Interviewer: The target is the desulfoferrodoxin homolog from Methanothermobacter thermautotrophicus: MTETNQIFRCNVCGNIVEVLNPGAGQLVCCNQPMELLVARRTDVGPEKHVPVVEETGTGIRVKVGEVPHPMEENHHIQWIEVIAGDMVYRKDLNPGDNPEAEFPVEMASDFMVRIYCNIHGLWY

The starting binder is an antibody Fv, numbered sequentially along each chain: VH: QVQLQESGAGLVKPSETLSLTCGVAGGSRVNPVDSWIRQPPGKGLEWIGEILLDGMATYNPSLKSRVTISVDTSKSQFSLKLSSVTAADTAVYYCARDSGSKGGSPYLEYWGQGTLVTVSS VL: DIQMTQSPSILSASVGDRVTITCRASQSVYKYLAWYQQKPGKAPTLVIYDASKLGSGVPSRFSGTESGTEFTLTISSLQPDDFATYYCQQNFEPPYTFGQGTKLEIK

This is the structural model for those sequences.
Amino acid sequence: MTETNQIFRCNVCGNIVEVLNPGAGQLVCCNQPMELLVARRTDVGPEKHVPVVEETGTGIRVKVGEVPHPMEENHHIQWIEVIAGDMVYRKDLNPGDNPEAEFPVEMASDFMVRIYCNIHGLWY
Amino acid sequence: QVQLQESGAGLVKPSETLSLTCGVAGGSRVNPVDSWIRQPPGKGLEWIGEILLDGMATYNPSLKSRVTISVDTSKSQFSLKLSSVTAADTAVYYCARDSGSKGGSPYLEYWGQGTLVTVSS
Amino acid sequence: DIQMTQSPSILSASVGDRVTITCRASQSVYKYLAWYQQKPGKAPTLVIYDASKLGSGVPSRFSGTESGTEFTLTISSLQPDDFATYYCQQNFEPPYTFGQGTKLEIK
């Protein structure tokens, strides 16, 4: 059984999916169950993944993380996602980009921020 | 200021389901994480589980077969259901909200006052 | 599961004493350790987070230190309001386990 906004990954081919409509079934890719990604919330060491949020004049800025995460071809933040009410915002990032993005979301509202590192997975 | 308040039945019969709701009032948080903790009378604290804004829940393995935590963001509420209760589930149940992920470590910053749930025939 | 072992279970002390409560983790939890104070019939309240940082409004007589997997809560000059039960909690990985508690009693 799935829930809306869950992220699943195939550990064989690397396909990543986000659930738009929850269902009772099991997600399968490459003849095996997909892995439900569980976000981490605790940084260790010098490389920081836990997102930091700043208020801007028009919304928020999400930075990854307390110090900028590497943005190299083989090791970078792939996207930043903000879930706010009935809206889901996603900024896809490329190697060489700054590990940050701005979103039209009020700092005073409830929202979820998460990021995906191609090496270290999902962070909240 | 965030304020939390537990509500639900204080007496539950053995084998039935314990059901509690926590109302959250006050300021908003980036990445709110809401938790349930329990304390049997005269004993220590036990972390039951937590839920994120997107509905992703994590449970104490000791309880995971019997526990469900749910969130209703439209009502600023989250809930606990614990099935197949026994006398060992008699405890004060607390809801709590952690410090959030904005530049901080996860710790339980705000607590409800707690509600005693007694499991008795 | 990470086990948190507190010592002592009960500590008797007088107003003005310096007291120390210890919490040991079964594996590294880095800085992700909190201390809570709980008075009878009340919810716990935060004392220390990140092993050593004071919670909001917490008097400076409280301090926390860490060494490896051992964490210490110190009250430098005990006050009447400090008689309570103290719990540590690791916040590094779920389940976010508590120590069994230390009851600080008037001598």

Where do they meet?

Designer: Heavy CDR1 pairs with the target strand at F111 to V113, while heavy CDR2 touches target L36, M112, R114 and Y124. Heavy E50 and D98 form salt bridges with target R41, and light-chain aromatics cover the target loop from T42 to V44. All structures and outcomes here are computed predictions, and real binding may differ.

Interviewer: Can heavy K102L+P106Q out-bind the starting design?

Designer: No, it ties in the prediction and is set aside. In CDR3, heavy L102 reaches target V52 and V53, and heavy Q106 hydrogen-bonds to target R41. Heavy D98 loses its salt bridge, perhaps cancelling those gains.

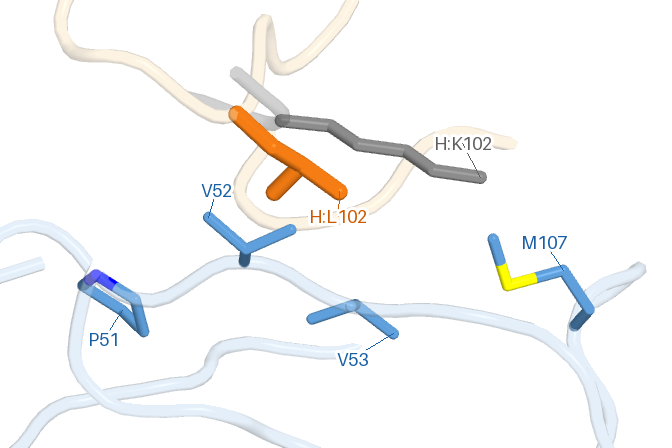
Heavy K102L, old side chain gray and new orange, with target P51, V52, V53 and M107 in blue. In every panel, a dashed line is a polar contact in that particular model; the text goes by what most predictions agree on, which may be fewer bonds.

Interviewer: True or false: light F92Q changes binding very little.

Designer: False; predicted binding deteriorates, so phenylalanine stays. Its ring in light CDR3 rests against target T42 and V44, whereas glutamine finds no lasting contact, probably being too polar for that patch.

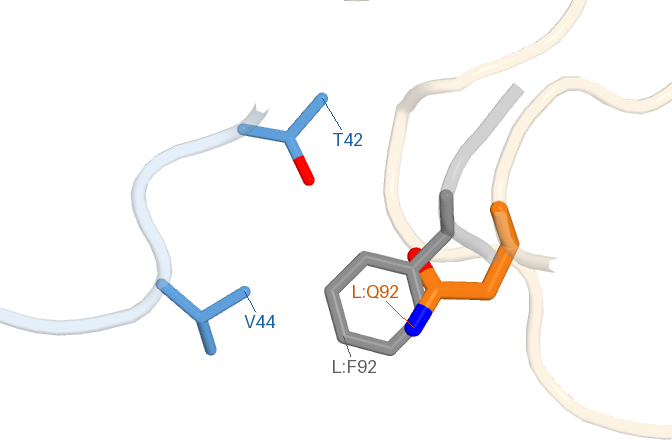
Light F92Q beside target T42 and V44.

Interviewer: Is the heavy M56V variant a stronger binder?

Designer: Yes, it is predicted to be stronger and becomes the working design. This CDR2 residue shifts its contact from target L36 to V38, and heavy L52 picks up target M112. Compact, less flexible valine may fit this hydrophobic surface better.

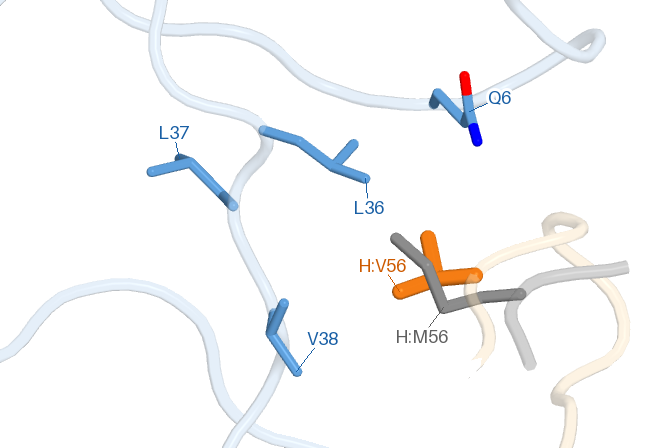
Heavy M56V near target Q6, L36, L37 and V38.

Interviewer: Can heavy D54N out-bind the working design?

Designer: No, the prediction is a tie, so aspartate stays. Asparagine still touches target M112 but gives up the salt bridge to target R114, suggesting that this CDR2 charge is dispensable.

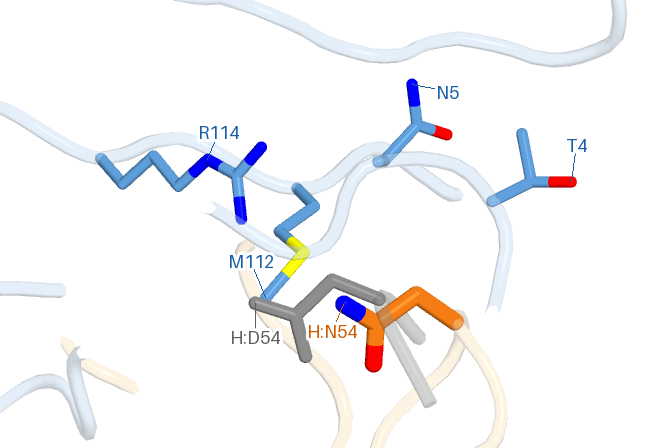
Heavy D54N with target N5, M112 and R114.

Interviewer: True or false: heavy V56D makes little difference.

Designer: False; modelled binding deteriorates sharply. Valine lies against target V38, and a charge there is probably costly to bury. The variant has no reliable pose, so its contacts cannot confirm this.

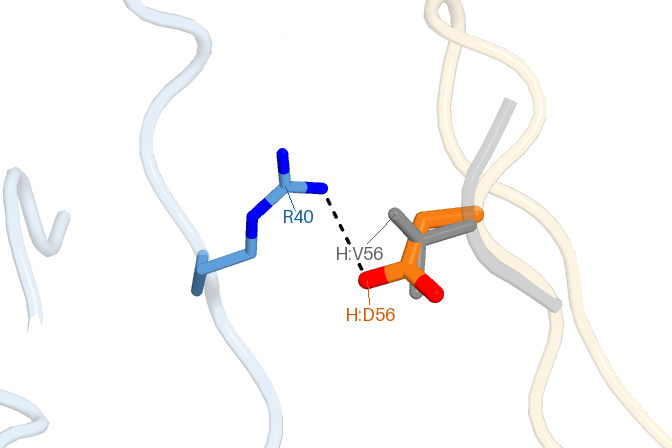
Heavy V56D near target R40, with the old binder laid onto the new pose.

Interviewer: Does heavy G55Q+S101V with light Y96E make a stronger binder?

Designer: No, it is predicted to be weaker. Heavy Q55 adds a hydrogen bond to target R114, light E96 replaces tyrosine's contacts with target R41 by a salt bridge, and heavy 101 still has no stable partner. Heavy N31 loses packing against target V113 and Y124, which may matter, but no single substitution can be blamed.

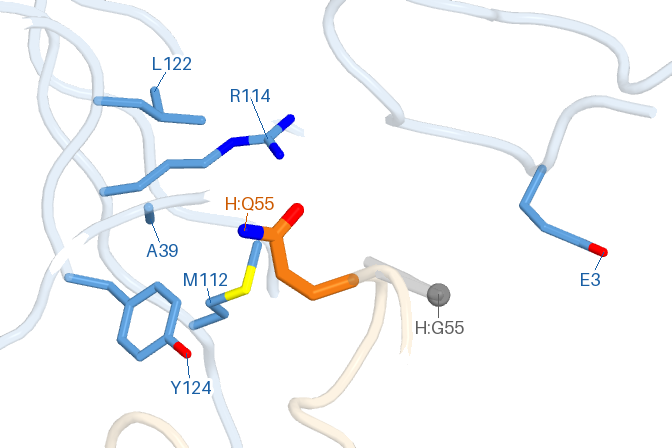
Heavy G55Q among target M112, R114, L122 and Y124.

Interviewer: Can heavy N31W+G55P+P106W out-bind the working design?

Designer: No, it falls far short in the prediction. Heavy N31 hydrogen-bonds to the backbone of target F111 and V113; tryptophan loses those bonds and lies against target N5, Q6, I83, M112 and R114 in a shifted pose. Heavy P55 only grazes the target, and heavy W106 stays against target R41. Disrupted strand pairing is a plausible cause, though the trial does not isolate it.

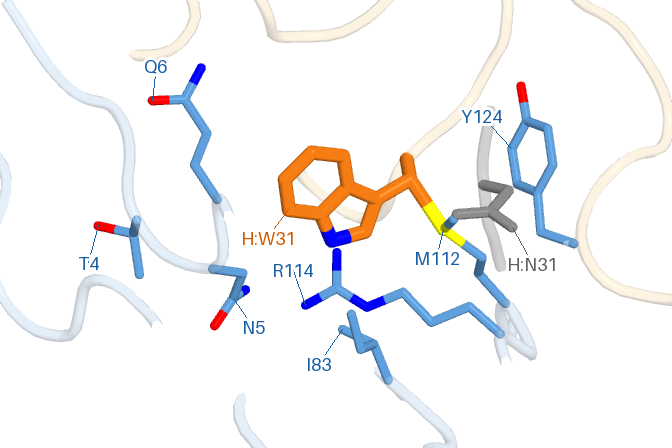
Heavy N31W with target N5, Q6, I83, M112 and R114, the old binder laid onto the new pose.

Interviewer: True or false: light Y32T hardly alters binding.

Designer: False; computed binding deteriorates. Threonine in this CDR1 position still touches target T42 but loses the hydrogen bond to the target D43 backbone, presumably for lack of reach. Light F92 also loses its hold on target T42.

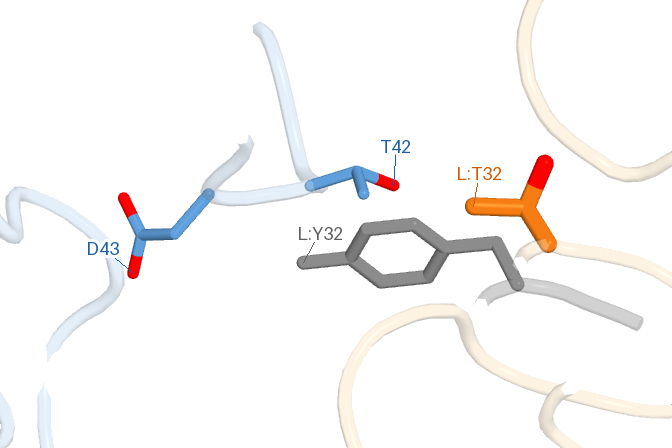
Light Y32T beside target T42 and D43.

Interviewer: Is heavy R29S with light F92L a stronger binder?

Designer: Yes, stronger as modelled, and both enter the working design. Heavy S29 keeps the backbone bond to target D110 and adds one to target F111. Light L92 keeps its backbone bond to target T42 but loses the ring's packing. Better strand pairing may outweigh that loss.

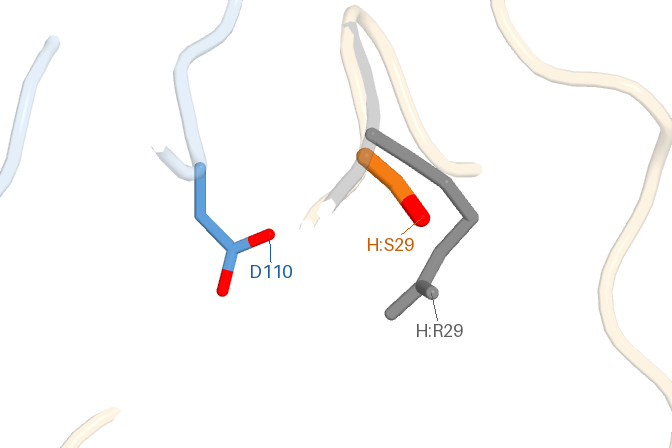
Heavy R29S beside target D110.

Interviewer: Can heavy S29R+P106Q with light L92F out-bind that design?

Designer: No, it is expected to fall slightly short. Light F92 regains its packing, but heavy R29 loses the bond to target F111. Heavy Q106 only brushes target R41, which also loses its salt bridge with heavy D98.

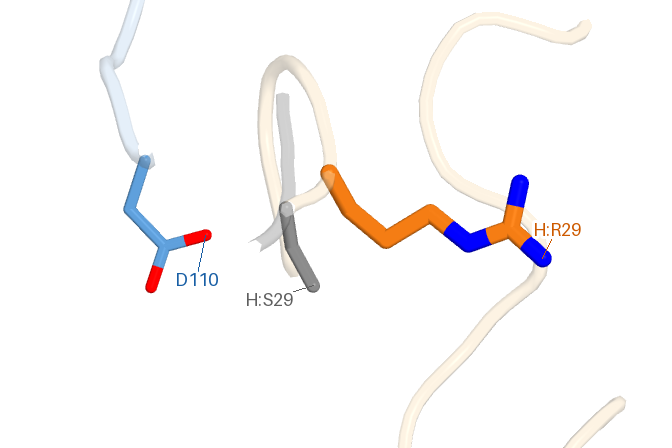
Heavy S29R beside target D110.

Interviewer: True or false: heavy P32W changes binding very little.

Designer: True, as predicted, so proline stays. Heavy W32 and L53 gain backbone hydrogen bonds to target Y124, while heavy S29 and L53 lose contacts with target F111, apparently an even trade.

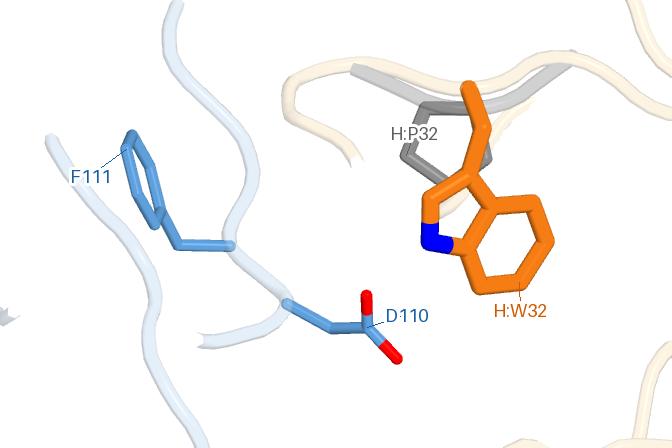
Heavy P32W near target D110 and F111.

Interviewer: Is the heavy S29R+P106Q variant a stronger binder?

Designer: No, predicted binding is weaker. Heavy Q106 gains hydrogen bonds to target R41, but heavy R29 and S28 lose theirs to the target backbone at F111 and A108. The same pair costs less alongside light F92, hinting that phenylalanine is useful there.

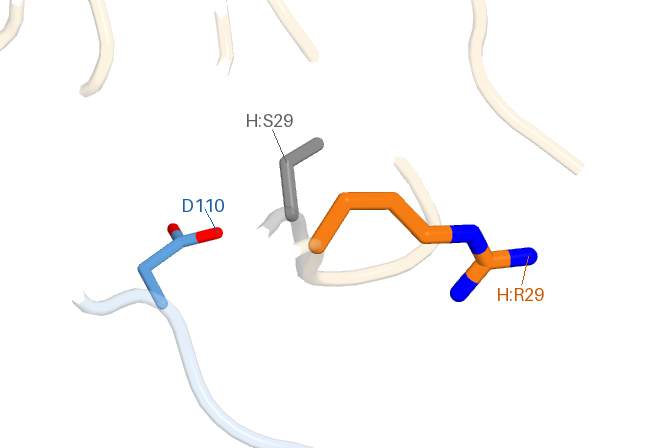
Heavy S29R with target D110.

Interviewer: Can heavy D54S+V56M with light L92F out-bind the working design?

Designer: No, modelled binding falls far short. Heavy S54 loses the salt bridge to target R114, and heavy M56 touches only target V38, where valine now covers L36 too. Light F92 regains its packing. Given the earlier trials, methionine is a likelier culprit than the lost charge, though serine may contribute.

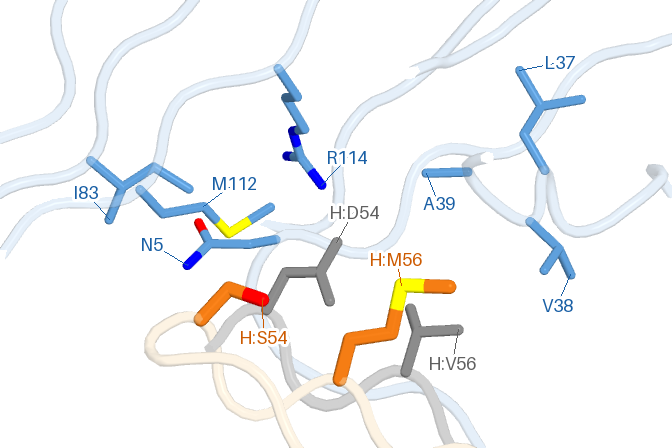
Heavy D54S+V56M among target N5, V38, M112 and R114.

Interviewer: True or false: heavy S29R+L53G with light L92F changes binding very little.

Designer: False; predicted binding improves, and all are kept. Heavy G53 trades leucine's packing against target F111 and M112 for a backbone hydrogen bond to target Y124, perhaps because glycine lets CDR2 settle closer. Heavy R29 keeps both backbone bonds this time, and light F92 again covers target T42 and V44.

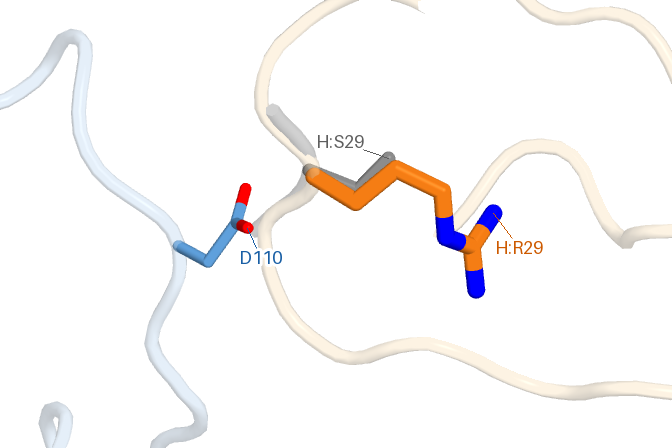
Heavy S29R next to target D110.

Interviewer: Which design is best overall?

Designer: That one: VH: QVQLQESGAGLVKPSETLSLTCGVAGGSRVNPVDSWIRQPPGKGLEWIGEILGDGVATYNPSLKSRVTISVDTSKSQFSLKLSSVTAADTAVYYCARDSGSKGGSPYLEYWGQGTLVTVSS VL: DIQMTQSPSILSASVGDRVTITCRASQSVYKYLAWYQQKPGKAPTLVIYDASKLGSGVPSRFSGTESGTEFTLTISSLQPDDFATYYCQQNFEPPYTFGQGTKLEIK

It is predicted to bind far better than the start, with a confidently modelled interface. Heavy 29 and light 92 have reverted, so the whole difference is heavy L53G+M56V.

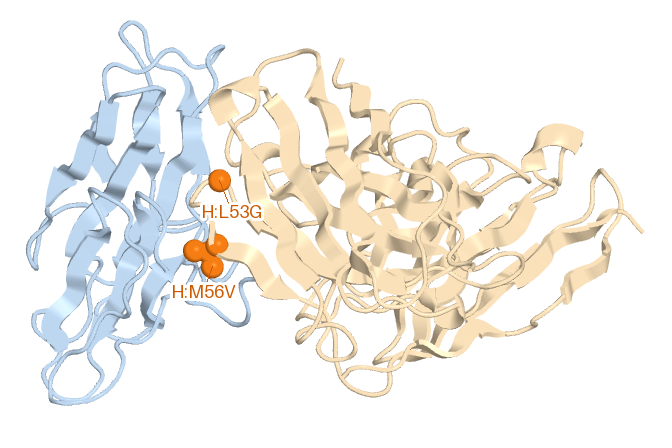
The final complex, target pale blue and binder pale orange, with orange spheres marking the changes from the start, heavy L53G+M56V.

Interviewer: What does this target want from a binder?

Designer: The predictions favor heavy 29 and N31 hydrogen-bonding along target D110 to V113, glycine at heavy 53 beside target Y124, and a compact hydrophobic valine at heavy 56 against target L36 and V38. The best design keeps acidic heavy E50 and D98 around target R41, and aromatic light Y32 and F92 on the neighbouring loop. Heavy 54 accepts aspartate or asparagine. The predictions argue against aspartate or methionine at heavy 56, threonine at light 32, glutamine at light 92 and, less certainly, bulk at heavy 31 that disturbs the strand pairing.